The starting design is a 124-residue nanobody (VHH) with no well-defined predicted position on its target, a DUF2007 domain-containing protein from Bacteroidota. All structures and binding outcomes described here are computed rather than measured.

The target sequence, possibly a single domain of that protein, is: MTLEPDLTKIFTGRDVLVHILKDELETVGIGAMIRDDFYSGALAGFGGTPNIVDLFVLTEDHSKAEEIVNDFIERNLE

The starting nanobody sequence is: QVQLVESGGSLVQPGGSLRLSCAASGRISSRVSLGWFRQAPGKEREFVAAIKLSDGSTNYADSAKGRFTLSRDNTKNTVYLQMNSLKPDDTAVYYCAAIYDLKVGGITDYSIYWGQGTQVTVSS

Computed backbone of the complex, before any changes:
């Protein structure tokens, strides 16, 4: 059972995207951590076997990080 | 941010049927896919089925084809997973998911948001 590193998952996606978003968060002073997850078969139905990872921030940064993540998604939506 | 609430998980006998519901609210684009993933104990989370809101196209994992049907209620941003001929191997936590198609610097990718999950148990 995890004792309280007060982390919140803010984004899940391909490792390339996650690294781009991590850099954006750190540019504004928000620390972010990447964790590999067990999603290896999760997106087989969308073609290919992408590297899916999770991005975490401190829970105290959640609101600010969420806005940055939402803006990232909106400006890059197909 | 999108919010997803799953319901309908239950205990059911082999050969039985169950309908899962997922209500989506908050920031929802018509360019999103809504669907279902599942995770059995000790296994990786896996794709089950998804429907693209913009055109209604569906995609099913091989394990779901012929037994599961995904549908939507256009008026409520709600998707349903009708599961028939259930087998013990279908026992899992089922997660509703919102899948966003992204293009960043010419690279096509996606992001996924998950609900909290609903337990489906198929046991005699």
């Amino acid at each position: 059972m995890t004792l309280e590193p007060d982390l919140t998952k803010i984004f899940t996606g391909r490792d390339v995207l996650v690294h781009i978003l991590k850099d954006e968060l750190e540019t504004v002073g928000i620390g972010a951590m990447i964790r590999d997850d067990f999603y290896s078969g999760a997106l087989a139905g969308f073609g290919g076997t992408p590297n899916i990872v999770d991005l975490f921030v401190l829970t105290e940064d959640h609101s600010k990080a969420e806005e940055i993540v939402n803006d990232f998604i909106e400006r890059n939506l197909e | 941010q999108v919010q997803l609430v799953e319901s309908g998980g239950s205990l059911v006998q082999p050969g039985g049927s169950l309908r899962l519901s997922c209500a989506a609210s908050g920031r929802i684009s018509s360019r999103v896919s809504l669907g279902w993933f599942r995770q059995a104990p000790g296994k990786e989370r896996e794709f089950v089925a998804a429907i693209k809101l913009s055109d209604g196209s569906t995609n099913y994992a091989d394990s779901a084809k012929g037994r599961f049907t995904l549908s939507r209620d256009n008026t409520k941003n709600t998707v349903y997973l009708q599961m028939n001929s259930l087998k013990p191997d279908d026992t899992a936590v089922y997660y509703c998911a919102a899948i966003y198609d992204l293009k960043v610097g010419g690279i096509t990718d996606y992001s996924i948001y998950w609900g909290q999950g609903t337990q489906v148990t198929v046991s005699s």

Residues are numbered sequentially along each chain, not by an antibody scheme. Each mutant is made from, and compared with, the running best, which is initially the starting design.

## V104A

With V104A in CDR3, the nanobody is predicted to bind the target more loosely. Alanine offers less hydrophobic surface than valine, but neither design docks reliably, so no particular contact explains the decline.

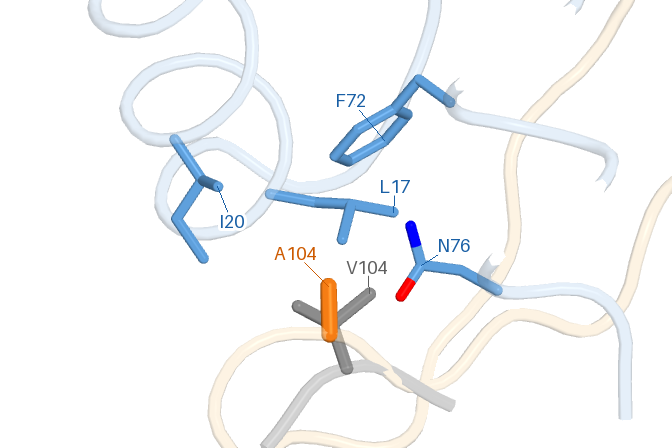
V104A is shown near target L17, I20, F72 and N76, with the old side chain gray, the new one orange and target residues blue. The close-ups each come from a single predicted structure, whose polar contacts are dashed; a bond that most other predictions lack is treated as absent in the text.

## Y113K

Predicted affinity after Y113K stands about level with that of the running best. Exchanging this CDR3 aromatic ring for a positive charge leaves the binder's placement unresolved, and the replacement is not kept.

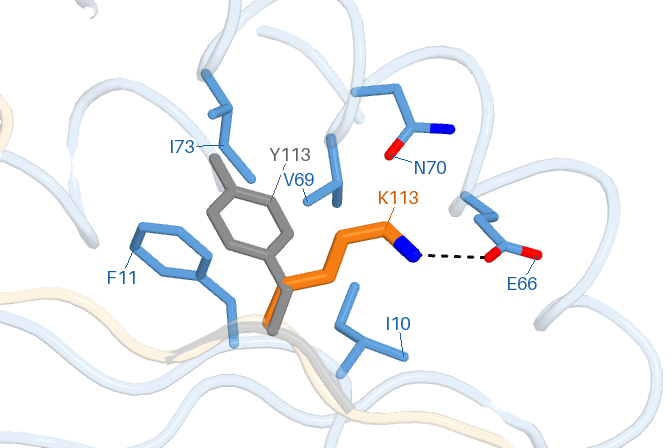
Y113K is shown near target I10, F11, E66 and I73, with the old binder laid onto the new pose.

## S111D

S111D makes for a worse predicted binder. It puts a negative charge in place of a small CDR3 hydroxyl, but without a dependable complex the cause is unclear. The starting design remains the running best.

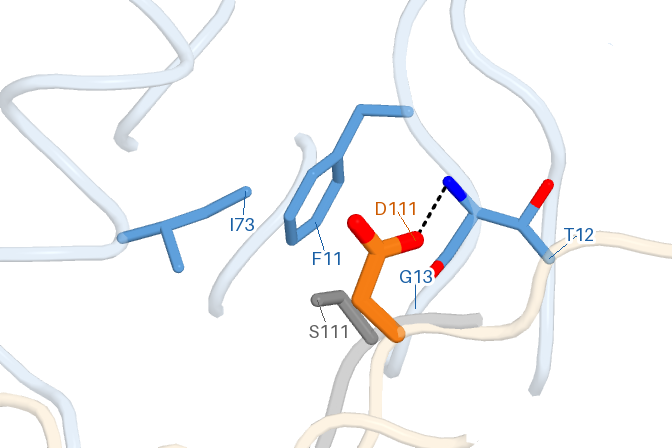
S111D is shown with target F11, T12, G13 and I73.

## S33W

For S33W, modelled binding improves relative to the running best. A well-defined complex now appears, in which W33 of CDR1 rests against F46 in a target loop. The broad indole ring plausibly provides an aromatic anchor that serine cannot. This mutant becomes the running best.

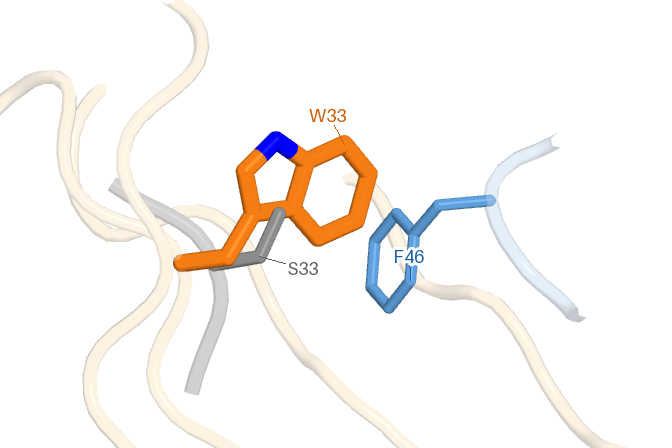
S33W is shown beside target F46.

## K103R

If K103R is tested, it is expected to fall behind the running best. Binder K103 lies against target E78 and shares a backbone hydrogen bond with target N76, whereas the mutant has no reliable placement. These contacts do not explain why a replacement that preserves charge is so disruptive, and it is set aside.

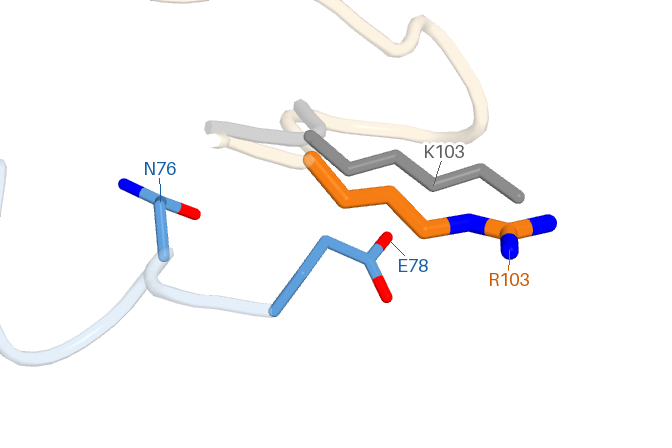
K103R is shown with target N76 and E78.

## I107R

Once I107R is introduced, the nanobody is predicted to bind more tightly. Binder I107 touches the target's helical V16 and L17, while the arginine instead lies against target R14, despite their like charges. Binder D109 trades a hydrogen bond to the R14 backbone for a salt bridge with that residue, and binder L102 loses contact with target F11 and L17. The salt bridge may outweigh these costs, making the benefit indirect. I107R is carried forward.

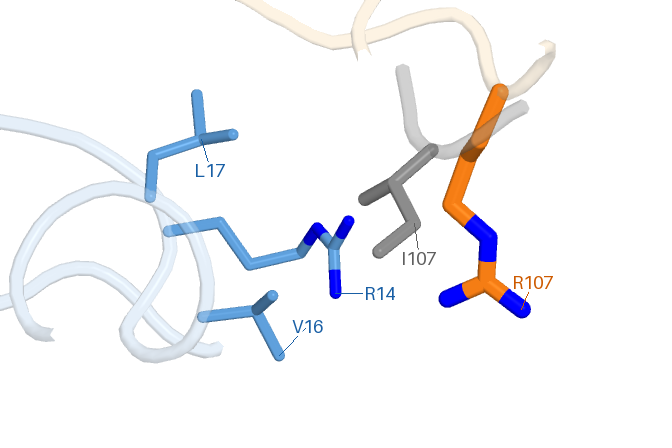
I107R is shown with target R14, V16 and L17.

## D101P

Computed affinity after D101P stands above that of the running best. Both residues share a backbone hydrogen bond with target E78, but the aspartate also presses against this acidic residue, so its removal probably relieves repulsion. Elsewhere, binder L102 regains target L17, binder T108 meets target E78, and binder Y110 gains a backbone hydrogen bond with target R14, while binder Q1 releases target I10 and E66. The replacement is kept.

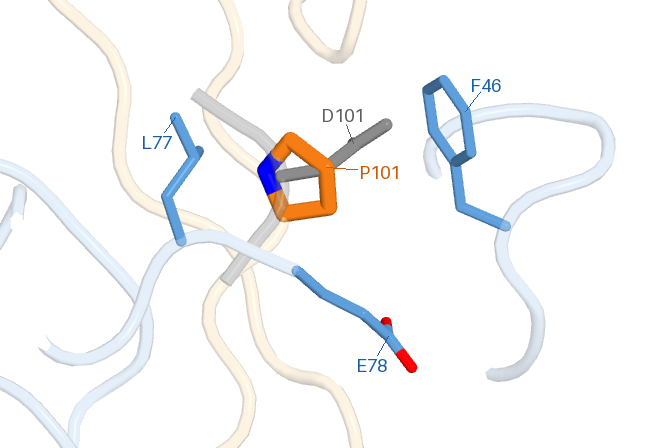
D101P is shown with target F46, L77 and E78.

## K103R/D109E

Together, K103R/D109E make for a better predicted binder. R103 keeps the lysine's contacts with target N76 and E78. E109 preserves the salt bridge to target R14 and the contact with L17, and its longer side chain also reaches target V16. That reach may help, but D109E is not tried alone and K103R was unfavorable in a different background, so neither can be credited separately. Both join the running best.

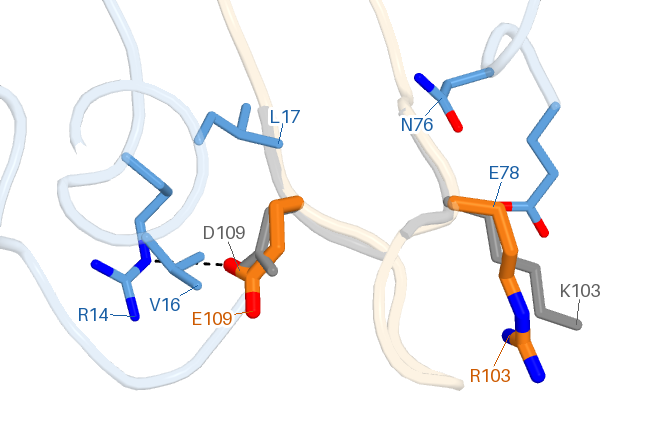
K103R/D109E is shown with target R14, V16, L17, N76 and E78.

## Y100D/V104F

For Y100D/V104F, predicted binding deteriorates sharply. In the running best, Y100 covers target I73 and L77, and V104 sits against target L17, I20 and N76. The mutant no longer docks reliably and is discarded. Aspartate may be poorly suited to the hydrophobic patch, and phenylalanine may crowd the valine's site, but the two effects cannot be separated here.

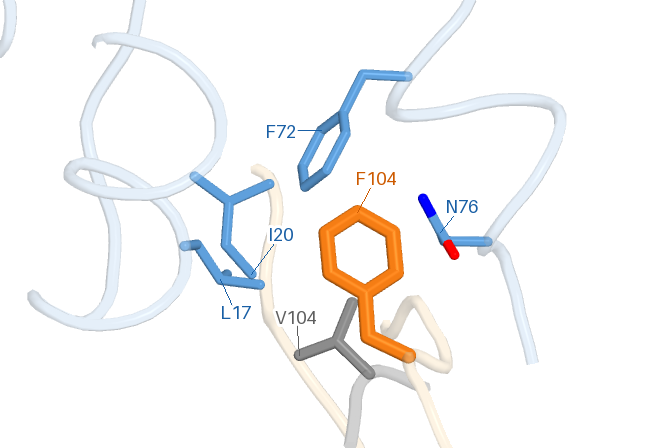
V104F is shown near target L17, I20, F72 and N76, with the mutant laid onto the earlier design's pose.

## Y100G

Y100G is expected to come out far behind the running best. Glycine removes the ring that covers target I73 and L77, and the complex again becomes ill-defined. Since no charge is introduced, losing the tyrosine appears damaging in itself, perhaps compounded by greater loop flexibility. The binder retains Y100.

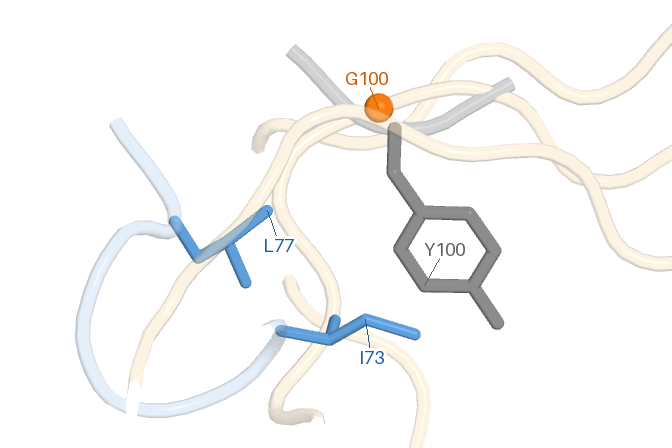
Y100G is shown near target I73 and L77, with the mutant laid onto the earlier design's pose.

## P101K

With P101K in place, the nanobody is predicted to bind much as before. Lysine keeps the backbone hydrogen bond to target E78 and exchanges proline's contact with target L77 for contacts with F46 and E78. Elsewhere, gains at target A42, E66 and N70 accompany losses at F38 and S40. The tie suggests that the earlier benefit at this position owes more to removing aspartate than to proline's rigidity. Proline stays.

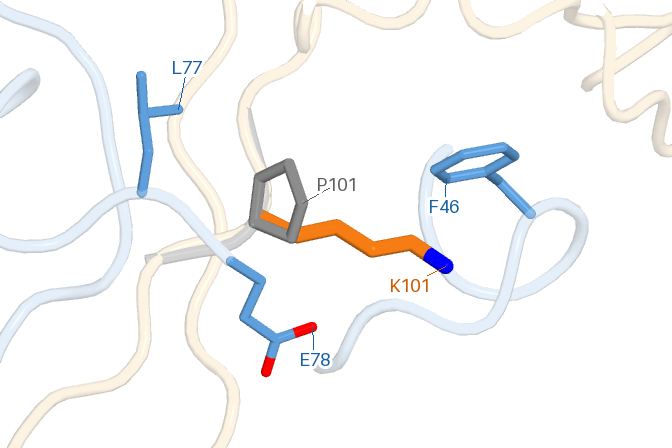
P101K is shown with target F46, L77 and E78.

## I112H

Modelled affinity after I112H stands below that of the running best. Histidine preserves isoleucine's backbone hydrogen bond with target T12 and its contact with L43, and also reaches target I52. However, binder R45 loses its backbone hydrogen bond with target F38. That loss, or a polar ring among aliphatic neighbors, may explain the decline. The mutant is dropped.

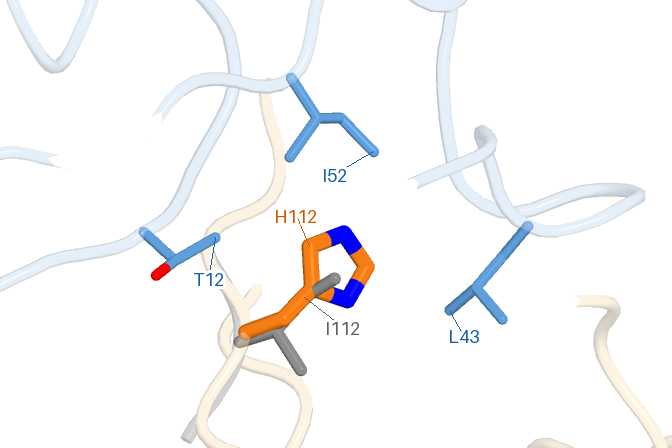
I112H is shown with target T12, L43 and I52.

## I112E

I112E makes for a far worse predicted binder. Where isoleucine pairs with the backbone of target T12 and touches L43, glutamate leaves no dependable complex. Burying a charge beside leucine is probably costly, and both replacements here point to a preference for a nonpolar side chain. The running best is unchanged.

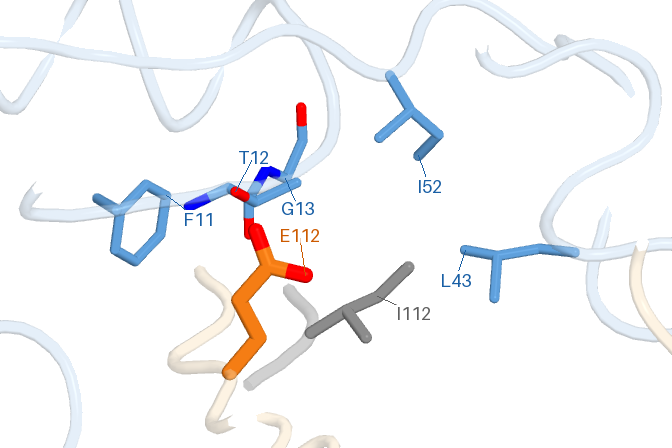
I112E is shown near target T12, L43 and I52, with the mutant laid onto the earlier design's pose.

## Y110L/S111E

For Y110L/S111E, computed binding deteriorates greatly. Binder Y110 shares a backbone hydrogen bond with target R14 and lies against target L43 and F46, while binder S111 touches target F11. The double mutant has no settled placement and is not kept. Either the lost ring or the added charge could be responsible.

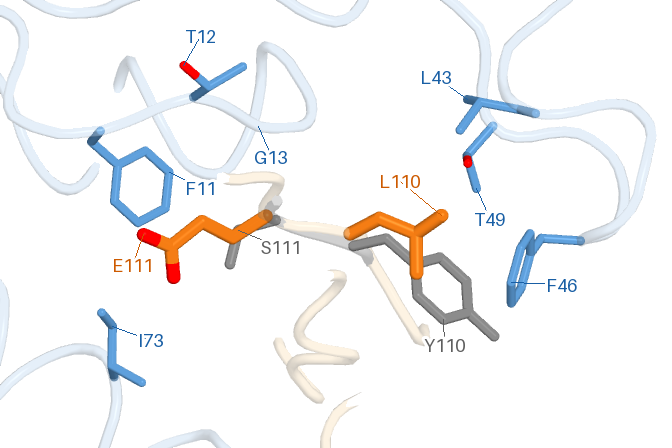
Y110L/S111E is shown with target F11, L43, F46 and I73.

## T108G

If T108G is tested, it is expected to finish far behind the running best. Threonine rests against target E78 and hydrogen-bonds to it, whereas glycine only grazes it. Binder L102 also loses target L17 and F72, and binder E44 loses packing against target S40, although binder Y110 gains target G48. Threonine may therefore both hold the target's C-terminus and brace CDR3. It is retained.

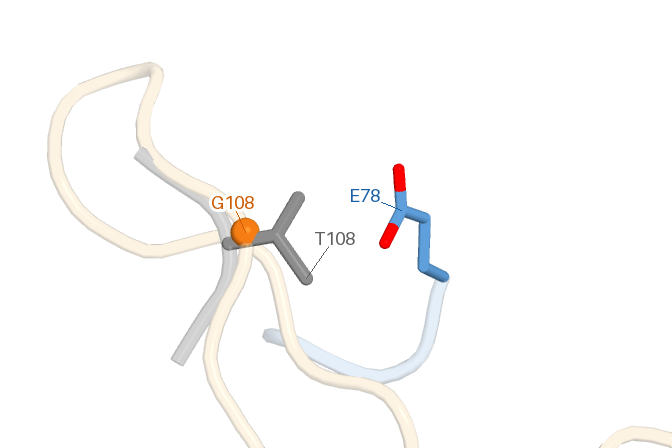
T108G is shown beside target E78.

## S111F

Once S111F is introduced, the nanobody is predicted to bind more loosely. Phenylalanine keeps serine's contact with target F11 and adds I73, while new hydrogen bonds reach the target backbone at G41 and F46. Yet binder V104 slips off target I20, and binder E44 loses packing against target S40. The bulky ring may shift the surrounding fit, and the replacement is not kept.

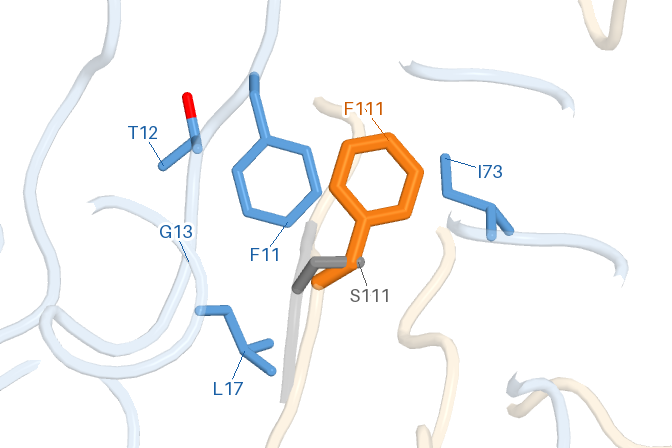
S111F is shown with target F11, T12, G13, L17 and I73.

## Y110L

Predicted affinity after Y110L stands roughly level with that of the running best. Leucine keeps the backbone hydrogen bond with target R14 and the contact with F46, but gives up L43. Elsewhere, gains at target F11, T12 and E66 accompany losses at F38 and S40. Tyrosine stays, but its ring appears dispensable. This implicates S111E, alone or in combination, in the decline of Y110L/S111E, consistent with the result for S111D.

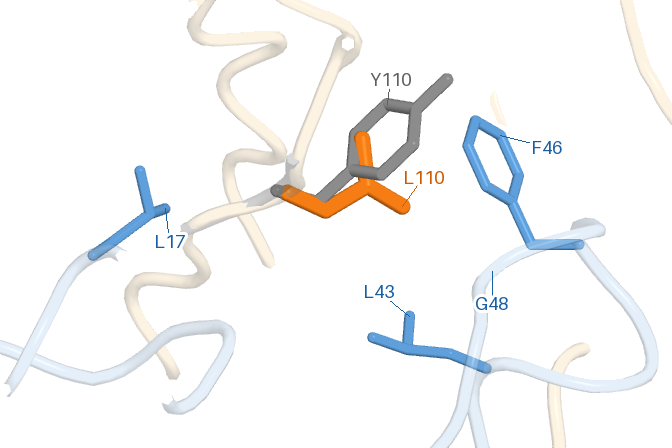
Y110L is shown with target L17, L43, F46 and G48.

## The resulting design

The overall best design carries S33W/D101P/K103R/I107R/D109E. It forms a well-defined modelled interface and is predicted to bind far better than the starting design.

Its sequence is: QVQLVESGGSLVQPGGSLRLSCAASGRISSRVWLGWFRQAPGKEREFVAAIKLSDGSTNYADSAKGRFTLSRDNTKNTVYLQMNSLKPDDTAVYYCAAIYPLRVGGRTEYSIYWGQGTQVTVSS

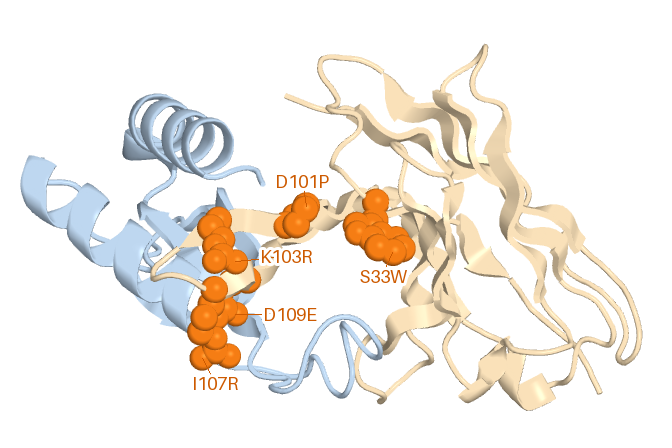
The whole final complex is shown with the target pale blue, the binder pale orange and the side chains that differ from the start as orange spheres.

The predictions favor an interface carried mainly by CDR3. Binder positions 110 and 112 pair through their backbones with target strand residues R14 and T12, while positions 101 and 103 do the same with target E78 and N76. Hydrophobic binder residues Y100, L102 and V104 cover the patch formed by target L17, I20, F72, I73 and L77. The target loop from F38 to F46 meets the nanobody framework, including F37, F47 and W114, and tryptophan at binder position 33 is favored against target F46.

Among the other binder side chains, the predictions favor a large ring at 100, a hydrogen-bonding threonine at 108, a small neutral residue at 111 and an aliphatic one at 112. An acid at 109 pairs with target R14, with arginine accommodated nearby at 107. Position 101 accepts proline or lysine, and 110 accepts tyrosine or leucine. The changes they disfavor are glycine at 100 or 108, a bulky ring at 111, histidine at 112, and negative charge at 101, 111 or 112.